# Fitting a Helical Minibinder to a DUF2267 Domain Protein

The surface the binder covers is a stretch of helices and connecting loops, mostly polar and rich in acidic side chains, with a tyrosine and a histidine among them. It belongs to a DUF2267 domain-containing protein from Halocatena marina. Everything said here about structure or binding is computed from predicted models; nothing was measured.

Target sequence: MNYEAFIQNVESRSDLDSRKEAVTAADTTLQTLSQRISRGEATNLAKRLPDELADSVTTDETESAEEFSADVFVERVQTYEQEHTTLDAAHAERHVQAVLESLSEAINRNEWRSVRSQLPSDYGSLYETN

Starting binder, 73 residues: SLEEEIKEIEEQIKMLVKLAKAVEEMFDELIEKAGKGAKRALKKAQKRIVFQIHSQIFGLKEKLKELEKKLKQ

Backbone model:
């Protein structure tokens, strides 16, 4: 999947009203994901993504992943959206869901399984919304 | 006091929000002036630094929640 198709997919799955908003939502969620998965997993994932998404998912260079719940994941995204972007942070969970569902479709089954193996089961609410 | 500690953390958050914005703007100027080959590296550095500042902001907001919970006890 190329970058433009990914962004269009994110926009179609959410209440985002523009390509610019979908880009911002994708960047914010992928940067937060870079904190939640190991650097090794993020590096492997980045190899399968367009450059723009790869840069976002490798934003955090910390060697080991931070451990936090799906609710905290959404709270981190909401805080960033509220303090640094023009997105409607009240809808941060929908933005996260749109991005993670789009990511699960963008990469192959083995790569997605590898990412999921680092996520606790409560994260299912963020990517199994259909 | 808990109230003084809360106020100090709130001030730190405000300063970090301003810092993140200033750093982002500084990088915007560098990126605008950069040759095409350097723009991606500068954009990546901008994302990394701004995001690190916001990770600190989030940590401080978590500490605020803990202190505010103690005030209610």
């Amino acid at each position: 999947m190329n970058y433009e198709a990914f962004i269009q997919n994110v926009e179609s799955r959410s209440d985002l009203d523009s390509r610019k908003e979908a880009v911002t939502a994708a960047d914010t969620t992928l940067q937060t994901l870079s904190q939640r998965i190991s650097r090794g997993e993020a590096t492997n994932l980045a190899k399968r993504l367009p450059d723009e998404l790869a840069d976002s998912v490798t934003t955090d260079e910390t060697e080991s992943a931070e451990e936090f719940s799906a609710d905290v994941f959404v709270e981190r995204v909401q805080t960033y959206e509220q303090e640094h972007t023009t997105l409607d942070a009240a809808h941060a969970e929908r933005h996260v869901q749109a991005v993670l569902e789009s990511l699960s479709e963008a990469i192959n089954r083995n790569e997605w399984r590898s990412v999921r193996s680092q996520l606790p089961s409560d994260y299912g609410s963020l990517y199994e919304t259909n | 006091s808990l109230e003084e500690e809360i106020k100090e953390i709130e001030e730190q958050i405000k300063m970090l929000v301003k810092l993140a914005k200033a750093v982002e703007e500084m990088f915007d100027e560098l990126i605008e002036k950069a040759g095409k080959g350097a723009k991606r590296a500068l954009k990546k550095a901008q994302k990394r630094i701004v995001f690190q500042i916001h990770s600190q902001i989030f940590g401080l907001k978590e500490k605020l929640k803990e202190l505010e919970k103690k005030l209610k006890q």

In the starting model, helix 2 of the binder makes most of the contacts. Its Phe51 packs against target Gln31, Thr32, Gln35, Thr59 and Tyr80, and its Phe58 against target Val72, Glu75, Arg76 and Thr79. Around them, basic binder residues face target acids. Helix 1 adds Val17 and Glu24, near target Glu83 and His84.

All changes below are in the binder. A candidate with a stronger modelled interaction becomes the best design so far, with all its changes; any other is set aside whole.

## 1. Candidate E24H, F58W, K61N

Problem: What do these three changes do together? Glu24 hydrogen-bonds to target His84, Phe58 packs on Val72, Glu75, Arg76 and Thr79, and Lys61 forms a salt bridge with Glu83.

Solution: The modelled interaction gets much weaker. The prediction finds no dependable pose, so there are no new contacts to read. Histidine lacks glutamate's negative charge beside His84, which may contribute, but the three effects cannot be separated.

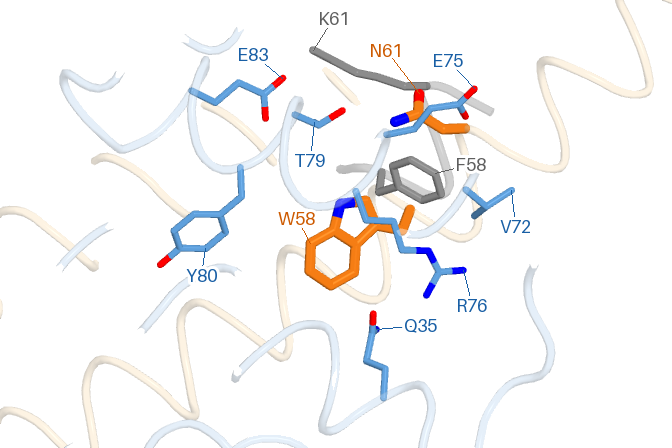
F58W and K61N near target Val72, Glu75, Arg76, Thr79 and Glu83, with old side chains gray, new ones orange and target residues blue. Only one of the repeated predictions is pictured each time, with dashes for its possible hydrogen bonds; only those that persist from model to model count as bonds in the text.

## 2. Candidate R40N, F51L

Problem: Can Arg40 and Phe51 both be replaced? Arg40 forms salt bridges with target Asp51 and Asp55; Phe51 packs on Gln31, Thr32, Gln35, Thr59 and Tyr80.

Solution: Much weaker is the verdict on the modelled interaction, again without a trustworthy pose. Asparagine carries no charge to offer the two aspartates, a probable cost, though Leu51 may share the blame.

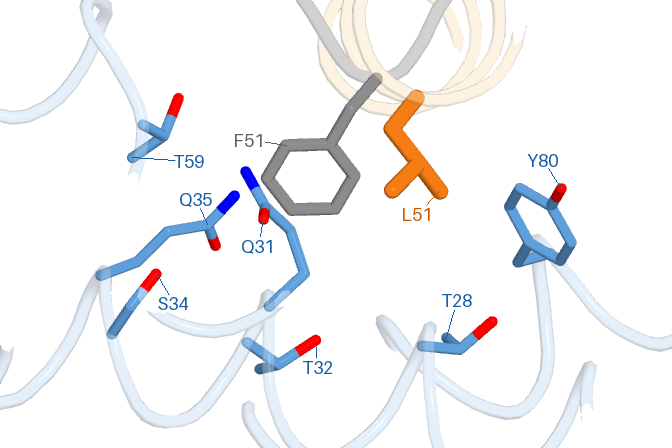
F51L beside target Gln31, Thr32, Gln35, Thr59 and Tyr80.

## 3. Candidate V17K, E24Y

Problem: How does helix 1 respond to a new charge and a new ring? Val17 packs on target Glu83, while Glu24 packs on His84 and hydrogen-bonds to it.

Solution: The modelled interaction gets much weaker, even though Lys17 gains a salt bridge with Glu83. Tyr24 still packs on His84 but loses the hydrogen bond, and Phe58 loses Val72 and Glu75. The new charge pair apparently does not make up for these losses.

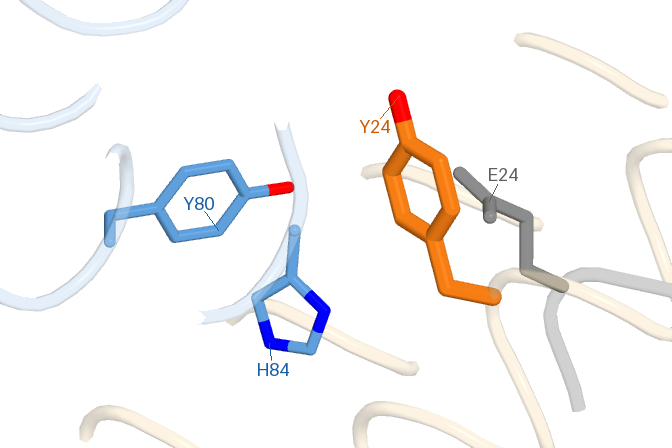
E24Y beside target Tyr80 and His84.

## 4. Candidate E24L, F51Y

Problem: Does a greasy residue suit position 24, and a hydroxyl position 51? Glu24 hydrogen-bonds to target His84; Phe51 packs on Gln31, Thr32, Gln35, Thr59 and Tyr80.

Solution: With both in place, the modelled interaction gets much weaker. Leu24 packs on His84 without the hydrogen bond, which its side chain cannot make, a likely part of the cost. Tyr51 hydrogen-bonds to target Asp60 but no longer packs on Gln31, Thr32 or Tyr80.

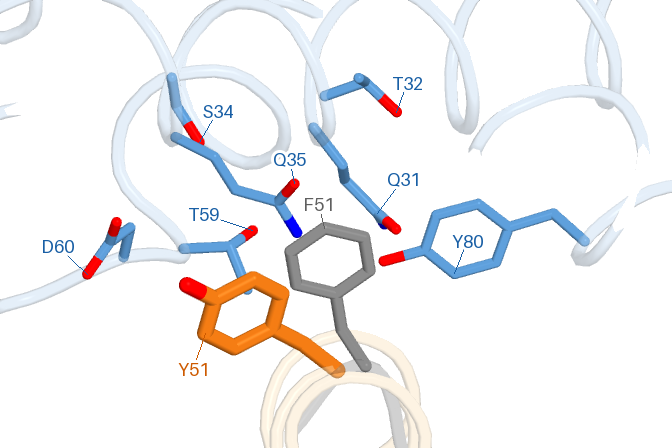
F51Y among target Gln31, Thr32, Gln35, Thr59, Asp60 and Tyr80.

## 5. Candidate V17R, R48Q, I57S

Problem: What follows when charge is added at 17 and removed at 48? Val17 packs on target Glu83, Arg48 forms a salt bridge with Glu61, and Ile57 just grazes Thr79.

Solution: The modelled interaction gets much weaker. Arg17 gains a salt bridge with Glu83, but Gln48 makes only light contact with Thr59 and Glu61, and Ser57 has no steady partner. Neutral glutamine cannot pair with Glu61 by charge, which probably matters.

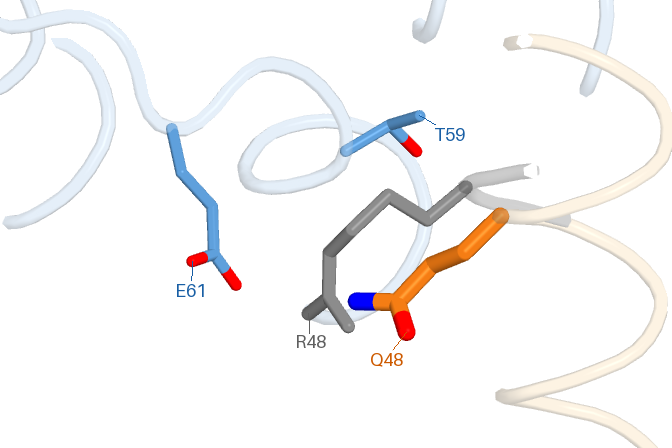
R48Q beside target Thr59 and Glu61.

## 6. Candidate K21N, K47Y, S55H

Problem: Are these three polar positions open to change? Lys21 has a slight contact with target His84, Lys47 forms a salt bridge with Asp27 and hydrogen-bonds to Ser56, and Ser55 hydrogen-bonds to Gln35.

Solution: No reliable pose emerges, and the modelled interaction gets much weaker. Tyrosine brings no positive charge to Asp27, a plausible factor among three.

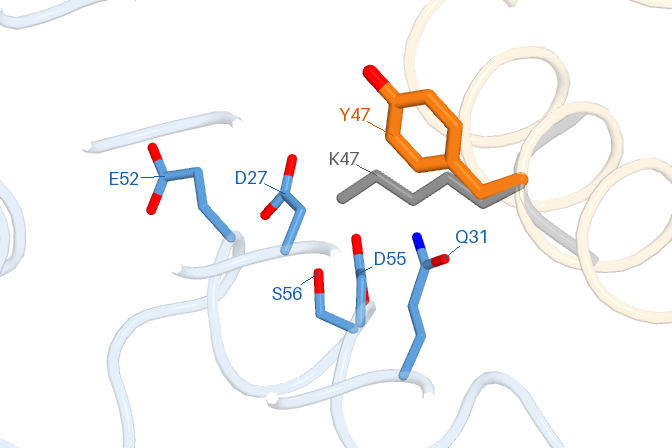
K47Y near target Asp27, Gln31, Asp55 and Ser56, with the variant laid onto the earlier design's pose.

## 7. Candidate R40M, K47Q

Problem: Can two basic residues become neutral? Arg40 forms salt bridges with target Asp51 and Asp55, and Lys47 with Asp27.

Solution: The modelled interaction gets weaker, and the binder shifts on the target. Gln47 hydrogen-bonds to Thr28 and Gln31 and packs on Tyr80, while Met40 only grazes target Arg19. Binder Lys44 picks up Asp27, but Arg48 loses Glu61. Taking two positive charges from an acidic area is the likely problem.

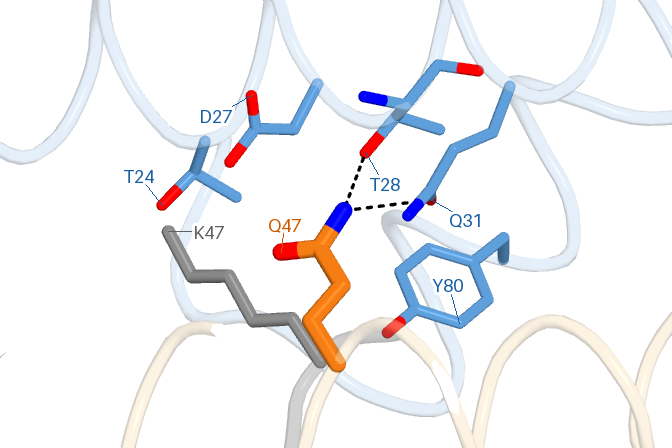
K47Q near target Asp27, Thr28, Gln31 and Tyr80, with the old binder laid onto the new pose.

## 8. Candidate S55N, I57V

Problem: What do two modest swaps on helix 2 do? Ser55 hydrogen-bonds to target Gln35, and Ile57 has a fleeting contact with Thr79.

Solution: The modelled interaction gets stronger, so Asn55 and Val57 both carry forward. Asn55 keeps the hydrogen bond to Gln35, and Val57 lightly meets Glu83 as well as Thr79. Such small differences do not really explain the gain.

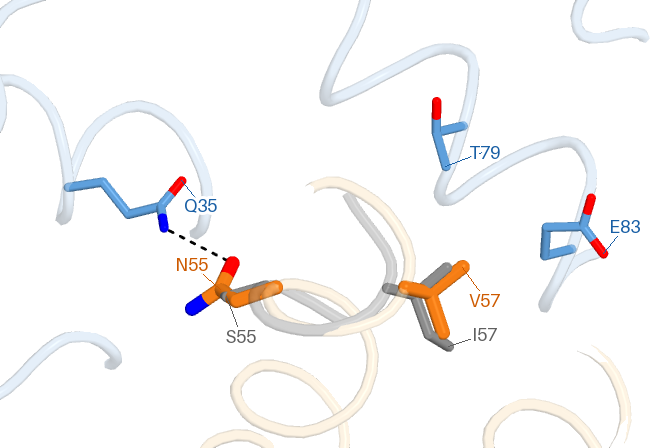
S55N and I57V beside target Gln35, Thr79 and Glu83.

## 9. Candidate R48K, Q56K

Problem: Is one basic residue as good as another at 48, with a further lysine at 56? Arg48 packs on target Glu61 and forms a salt bridge with it; Gln56 has no steady contact.

Solution: The modelled interaction gets weaker. Lys48 nevertheless keeps both contacts with Glu61, and Lys56 finds no steady partner, so the contacts leave the result unexplained.

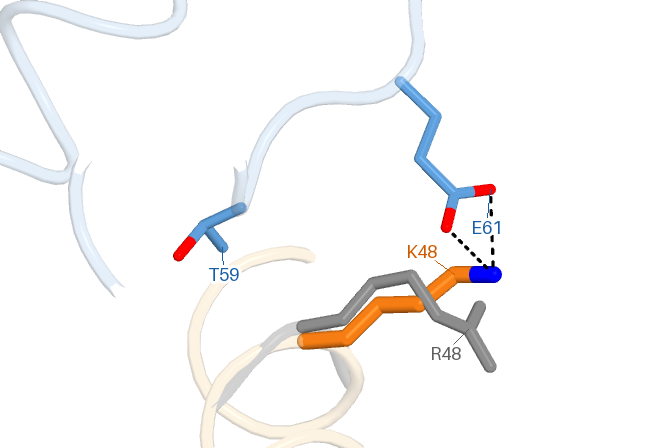
R48K beside target Thr59 and Glu61.

## 10. Candidate R40K, K44R, V57L

Problem: Can the basic residues at 40 and 44 trade identities while Val57 grows? Arg40 forms salt bridges with target Asp51 and Asp55, Lys44 packs on Asp55, and Val57 lightly meets Thr79 and Glu83.

Solution: Here the modelled interaction gets much weaker. Lys40 keeps Asp51 but loses Asp55, Arg44 still packs on Asp55, and Leu57 only skims Thr79. Glu24 and Val50 also stop packing on His84. Positive charge alone may not be enough at 40, but the changes came together.

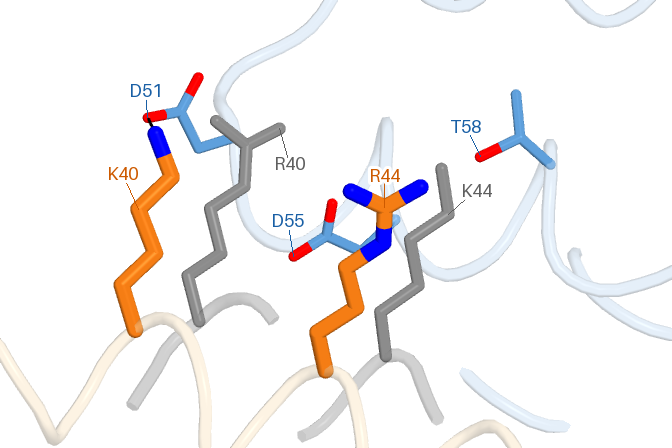
R40K and K44R beside target Asp51, Asp55 and Thr58.

## 11. Candidate A20L, F58Y

Problem: What if Ala20 gains bulk and Phe58 a hydroxyl? Ala20 lightly meets target His84; Phe58 packs on Val72, Glu75, Arg76 and Thr79.

Solution: The modelled interaction gets weaker. Tyr58 gains a hydrogen bond to Glu75 and keeps Arg76 and Thr79, but loses Val72. Leu20 merely skims Glu83, while Val17 and Lys61 stop packing there. Leucine's extra size may disturb its neighbors, though Tyr58 could be responsible too.

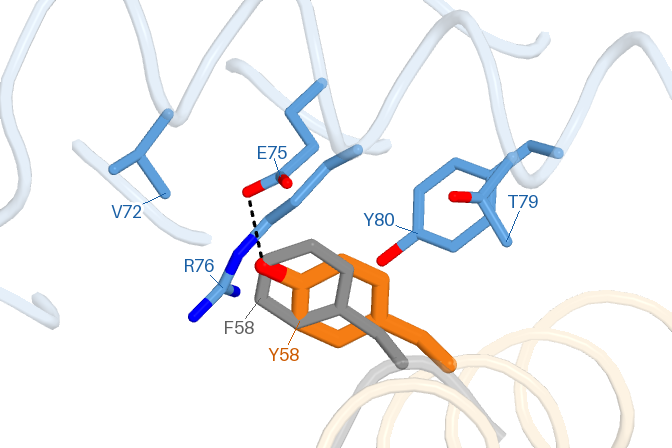
F58Y beside target Val72, Glu75, Arg76 and Thr79.

## 12. Candidate K21T, F51K, K61E

Problem: Can these positions take such different chemistry? Lys21 lightly meets target Glu83 and His84, Phe51 packs on Gln31, Thr32, Gln35 and Thr59, and Lys61 forms a salt bridge with Glu83.

Solution: The modelled interaction gets much weaker, with no pose worth reading. Glu61 would put a negative charge near Glu83, where repulsion is likely, but Lys51 and Thr21 are also suspects.

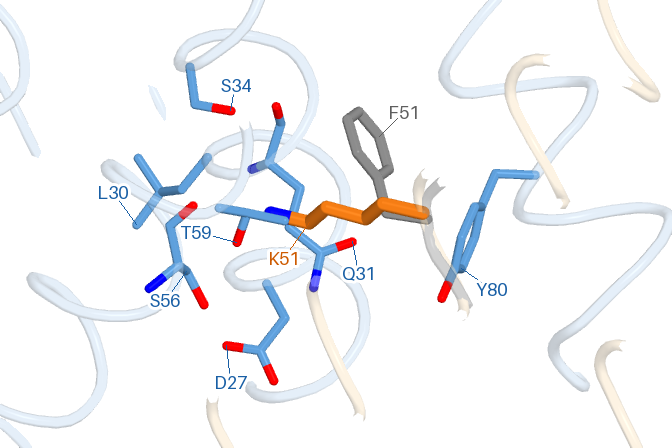
F51K near target Gln31, Thr59 and Tyr80, with the variant laid onto the earlier design's pose.

## 13. Candidate E24D, R48K, K61V

Problem: Are a shorter acid, a different base and a greasy residue tolerated? Glu24 hydrogen-bonds to target His84, Arg48 pairs with Glu61, and Lys61 with Glu83.

Solution: Together they make the modelled interaction much weaker. Asp24 keeps its contacts with His84, and Lys48 keeps the salt bridge but not the packing. Val61 has no steady partner. Val50 also loses His84, and Phe58 loses Glu75. No single loss accounts for so large a drop.

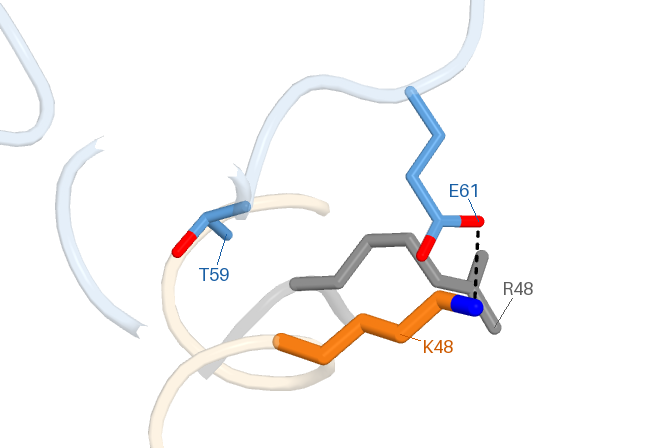
R48K beside target Thr59 and Glu61.

## 14. Candidate A20E, F51T

Problem: Can Phe51 give way to a small polar residue while Ala20 becomes acidic? Phe51 packs on target Gln31, Thr32, Gln35 and Thr59; Ala20 has a slight contact with His84.

Solution: The modelled interaction gets much weaker and the pose is unreliable. Threonine is smaller and has no aromatic ring to fill Phe51's place, a likely contributor alongside the unseparated effect of Glu20.

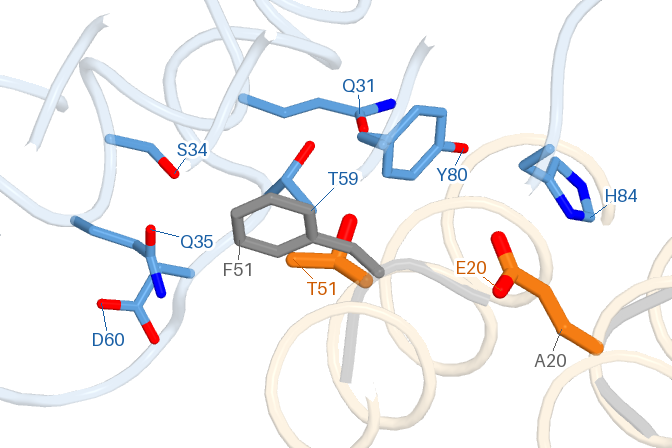
F51T and A20E near target Gln31, Gln35, Thr59, Tyr80 and His84, with the variant laid onto the earlier design's pose.

## 15. Candidate K21F, R48K, H54Y

Problem: What do two new aromatic residues and a lysine bring? Lys21 lightly meets target Glu83 and His84, Arg48 pairs with Glu61, and His54 packs on Tyr80, Glu83 and His84 and hydrogen-bonds to His84.

Solution: The modelled interaction gets stronger, and all three changes carry forward. Phe21 now packs firmly on Glu83 and His84, Tyr54 keeps all of His54's contacts, and Lys48 pairs with Asp60 instead of Glu61. Phe21's larger surface probably helps, though no candidate isolates it.

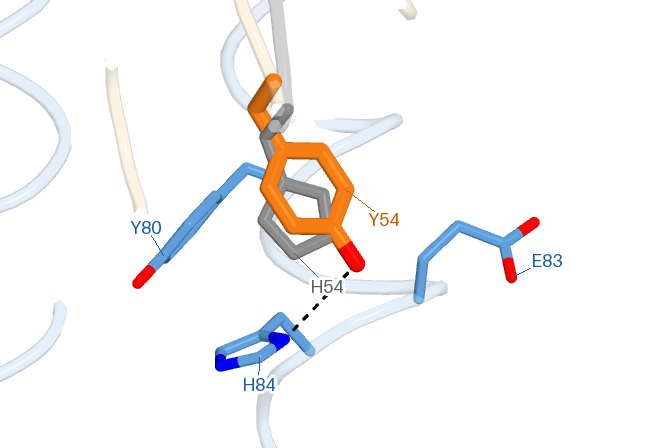
H54Y beside target Tyr80, Glu83 and His84.

## 16. Candidate E24L, K44R, E62F

Problem: Can two acids be exchanged for greasy residues while 44 becomes arginine? Glu24 hydrogen-bonds to target His84, Lys44 packs on Asp55, and Glu62 forms a salt bridge with Arg76.

Solution: The modelled interaction gets much weaker. Arg44 gains a salt bridge with Asp55 and a hydrogen bond to Thr58, yet Leu24 loses its hydrogen bond and Phe62 has no steady contact. Losing the acid opposite Arg76 probably hurts.

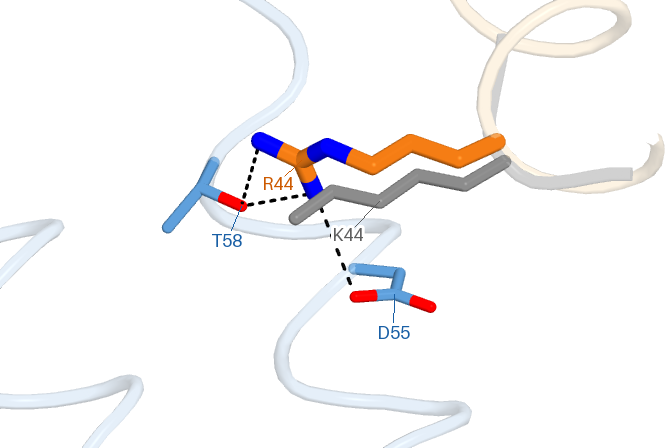
K44R beside target Asp55 and Thr58.

## 17. Candidate N55S, G59P, K61A

Problem: What happens when Ser55 returns, Gly59 becomes proline and Lys61 is cut back? Asn55 hydrogen-bonds to target Gln35, Gly59 has no steady contact, and Lys61 forms a salt bridge with Glu83.

Solution: The modelled interaction gets stronger, and all three changes carry forward. Ser55 keeps the hydrogen bond, Pro59 touches nothing steadily, and Ala61 only skims Thr79. Meanwhile Lys48 regains its salt bridge with Glu61, a charge pair that may offset the one lost at 61.

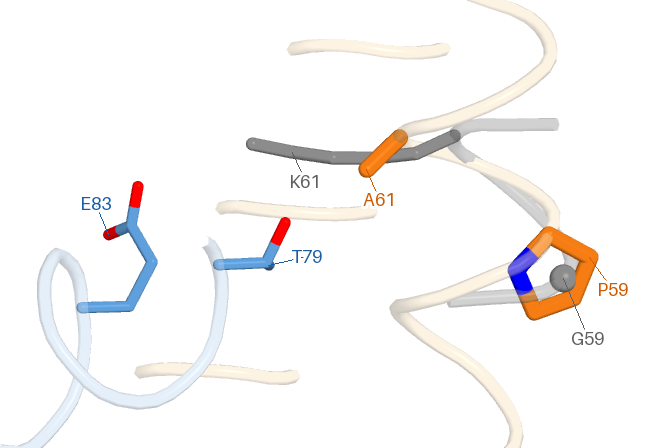
K61A and G59P beside target Thr79 and Glu83.

## 18. Candidate E24Q, R40Y, F51Q

Problem: Can three main contact residues all become neutral and polar? Glu24 hydrogen-bonds to target His84, Arg40 pairs with Asp51 and Asp55, and Phe51 packs on Gln31, Thr32, Gln35 and Tyr80.

Solution: The modelled interaction gets much weaker, and no firm pose remains. Tyrosine cannot replace arginine's positive charge, which is one probable cause among three.

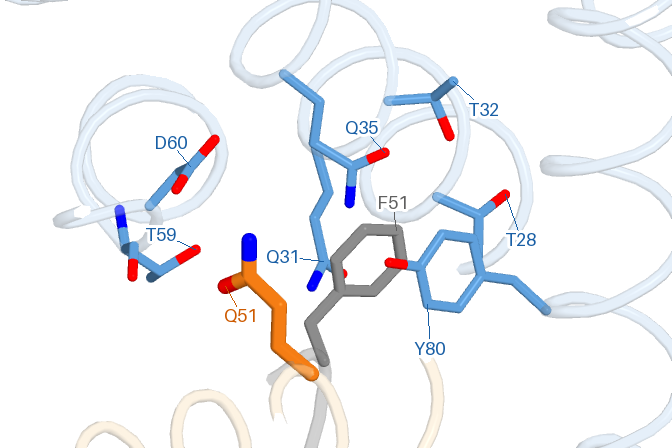
F51Q among target Gln31, Thr32, Gln35, Thr59 and Tyr80.

## The overall best

Candidate 17 is the overall best, with a much stronger predicted interaction than the start. It differs from the start by K21F, R48K, H54Y, I57V, G59P and K61A.

Final binder: SLEEEIKEIEEQIKMLVKLAFAVEEMFDELIEKAGKGAKRALKKAQKKIVFQIYSQVFPLAEKLKELEKKLKQ

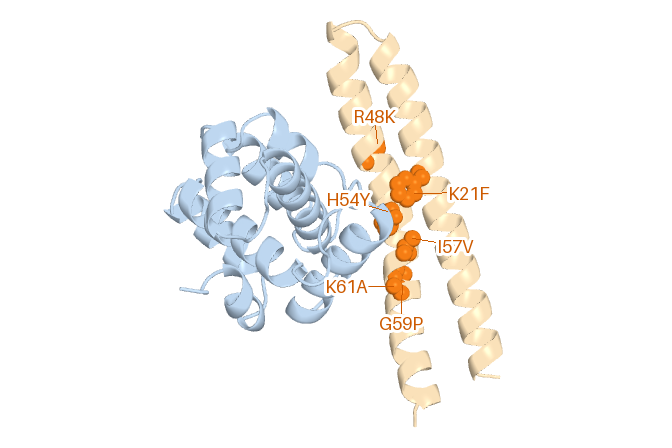
The whole final complex, target pale blue and binder pale orange, with side chains that differ from the start as orange spheres.

## What this target wants from a binder

The predictions favor an aromatic center with charges matched around it. Phe51 belongs against Gln31, Thr32, Gln35 and Tyr80: leucine, tyrosine, lysine, threonine and glutamine all appear in much weaker candidates, though never alone. Phe58 also looks best kept, since tryptophan and tyrosine both accompany losses. Near Glu83 and His84, Phe21 and Tyr54 are favored.

Positive charge suits the acidic areas: Arg40 for Asp51 and Asp55, Lys44 for Asp55, Lys47 for Asp27. At 48, lysine has mixed results but sits in the final design, pairing with Glu61. Acids suit Glu24, beside His84, and Glu62, beside Arg76. Position 55 accepts serine or asparagine, each hydrogen-bonding to Gln35.

What to avoid is less certain, because every candidate combines changes. The predictions speak against neutral residues at 40 and 47, and against any replacement tried at 24. They also caution against counting contacts: new salt bridges from position 17 come with much weaker candidates, while losing one at 61 comes with a stronger one.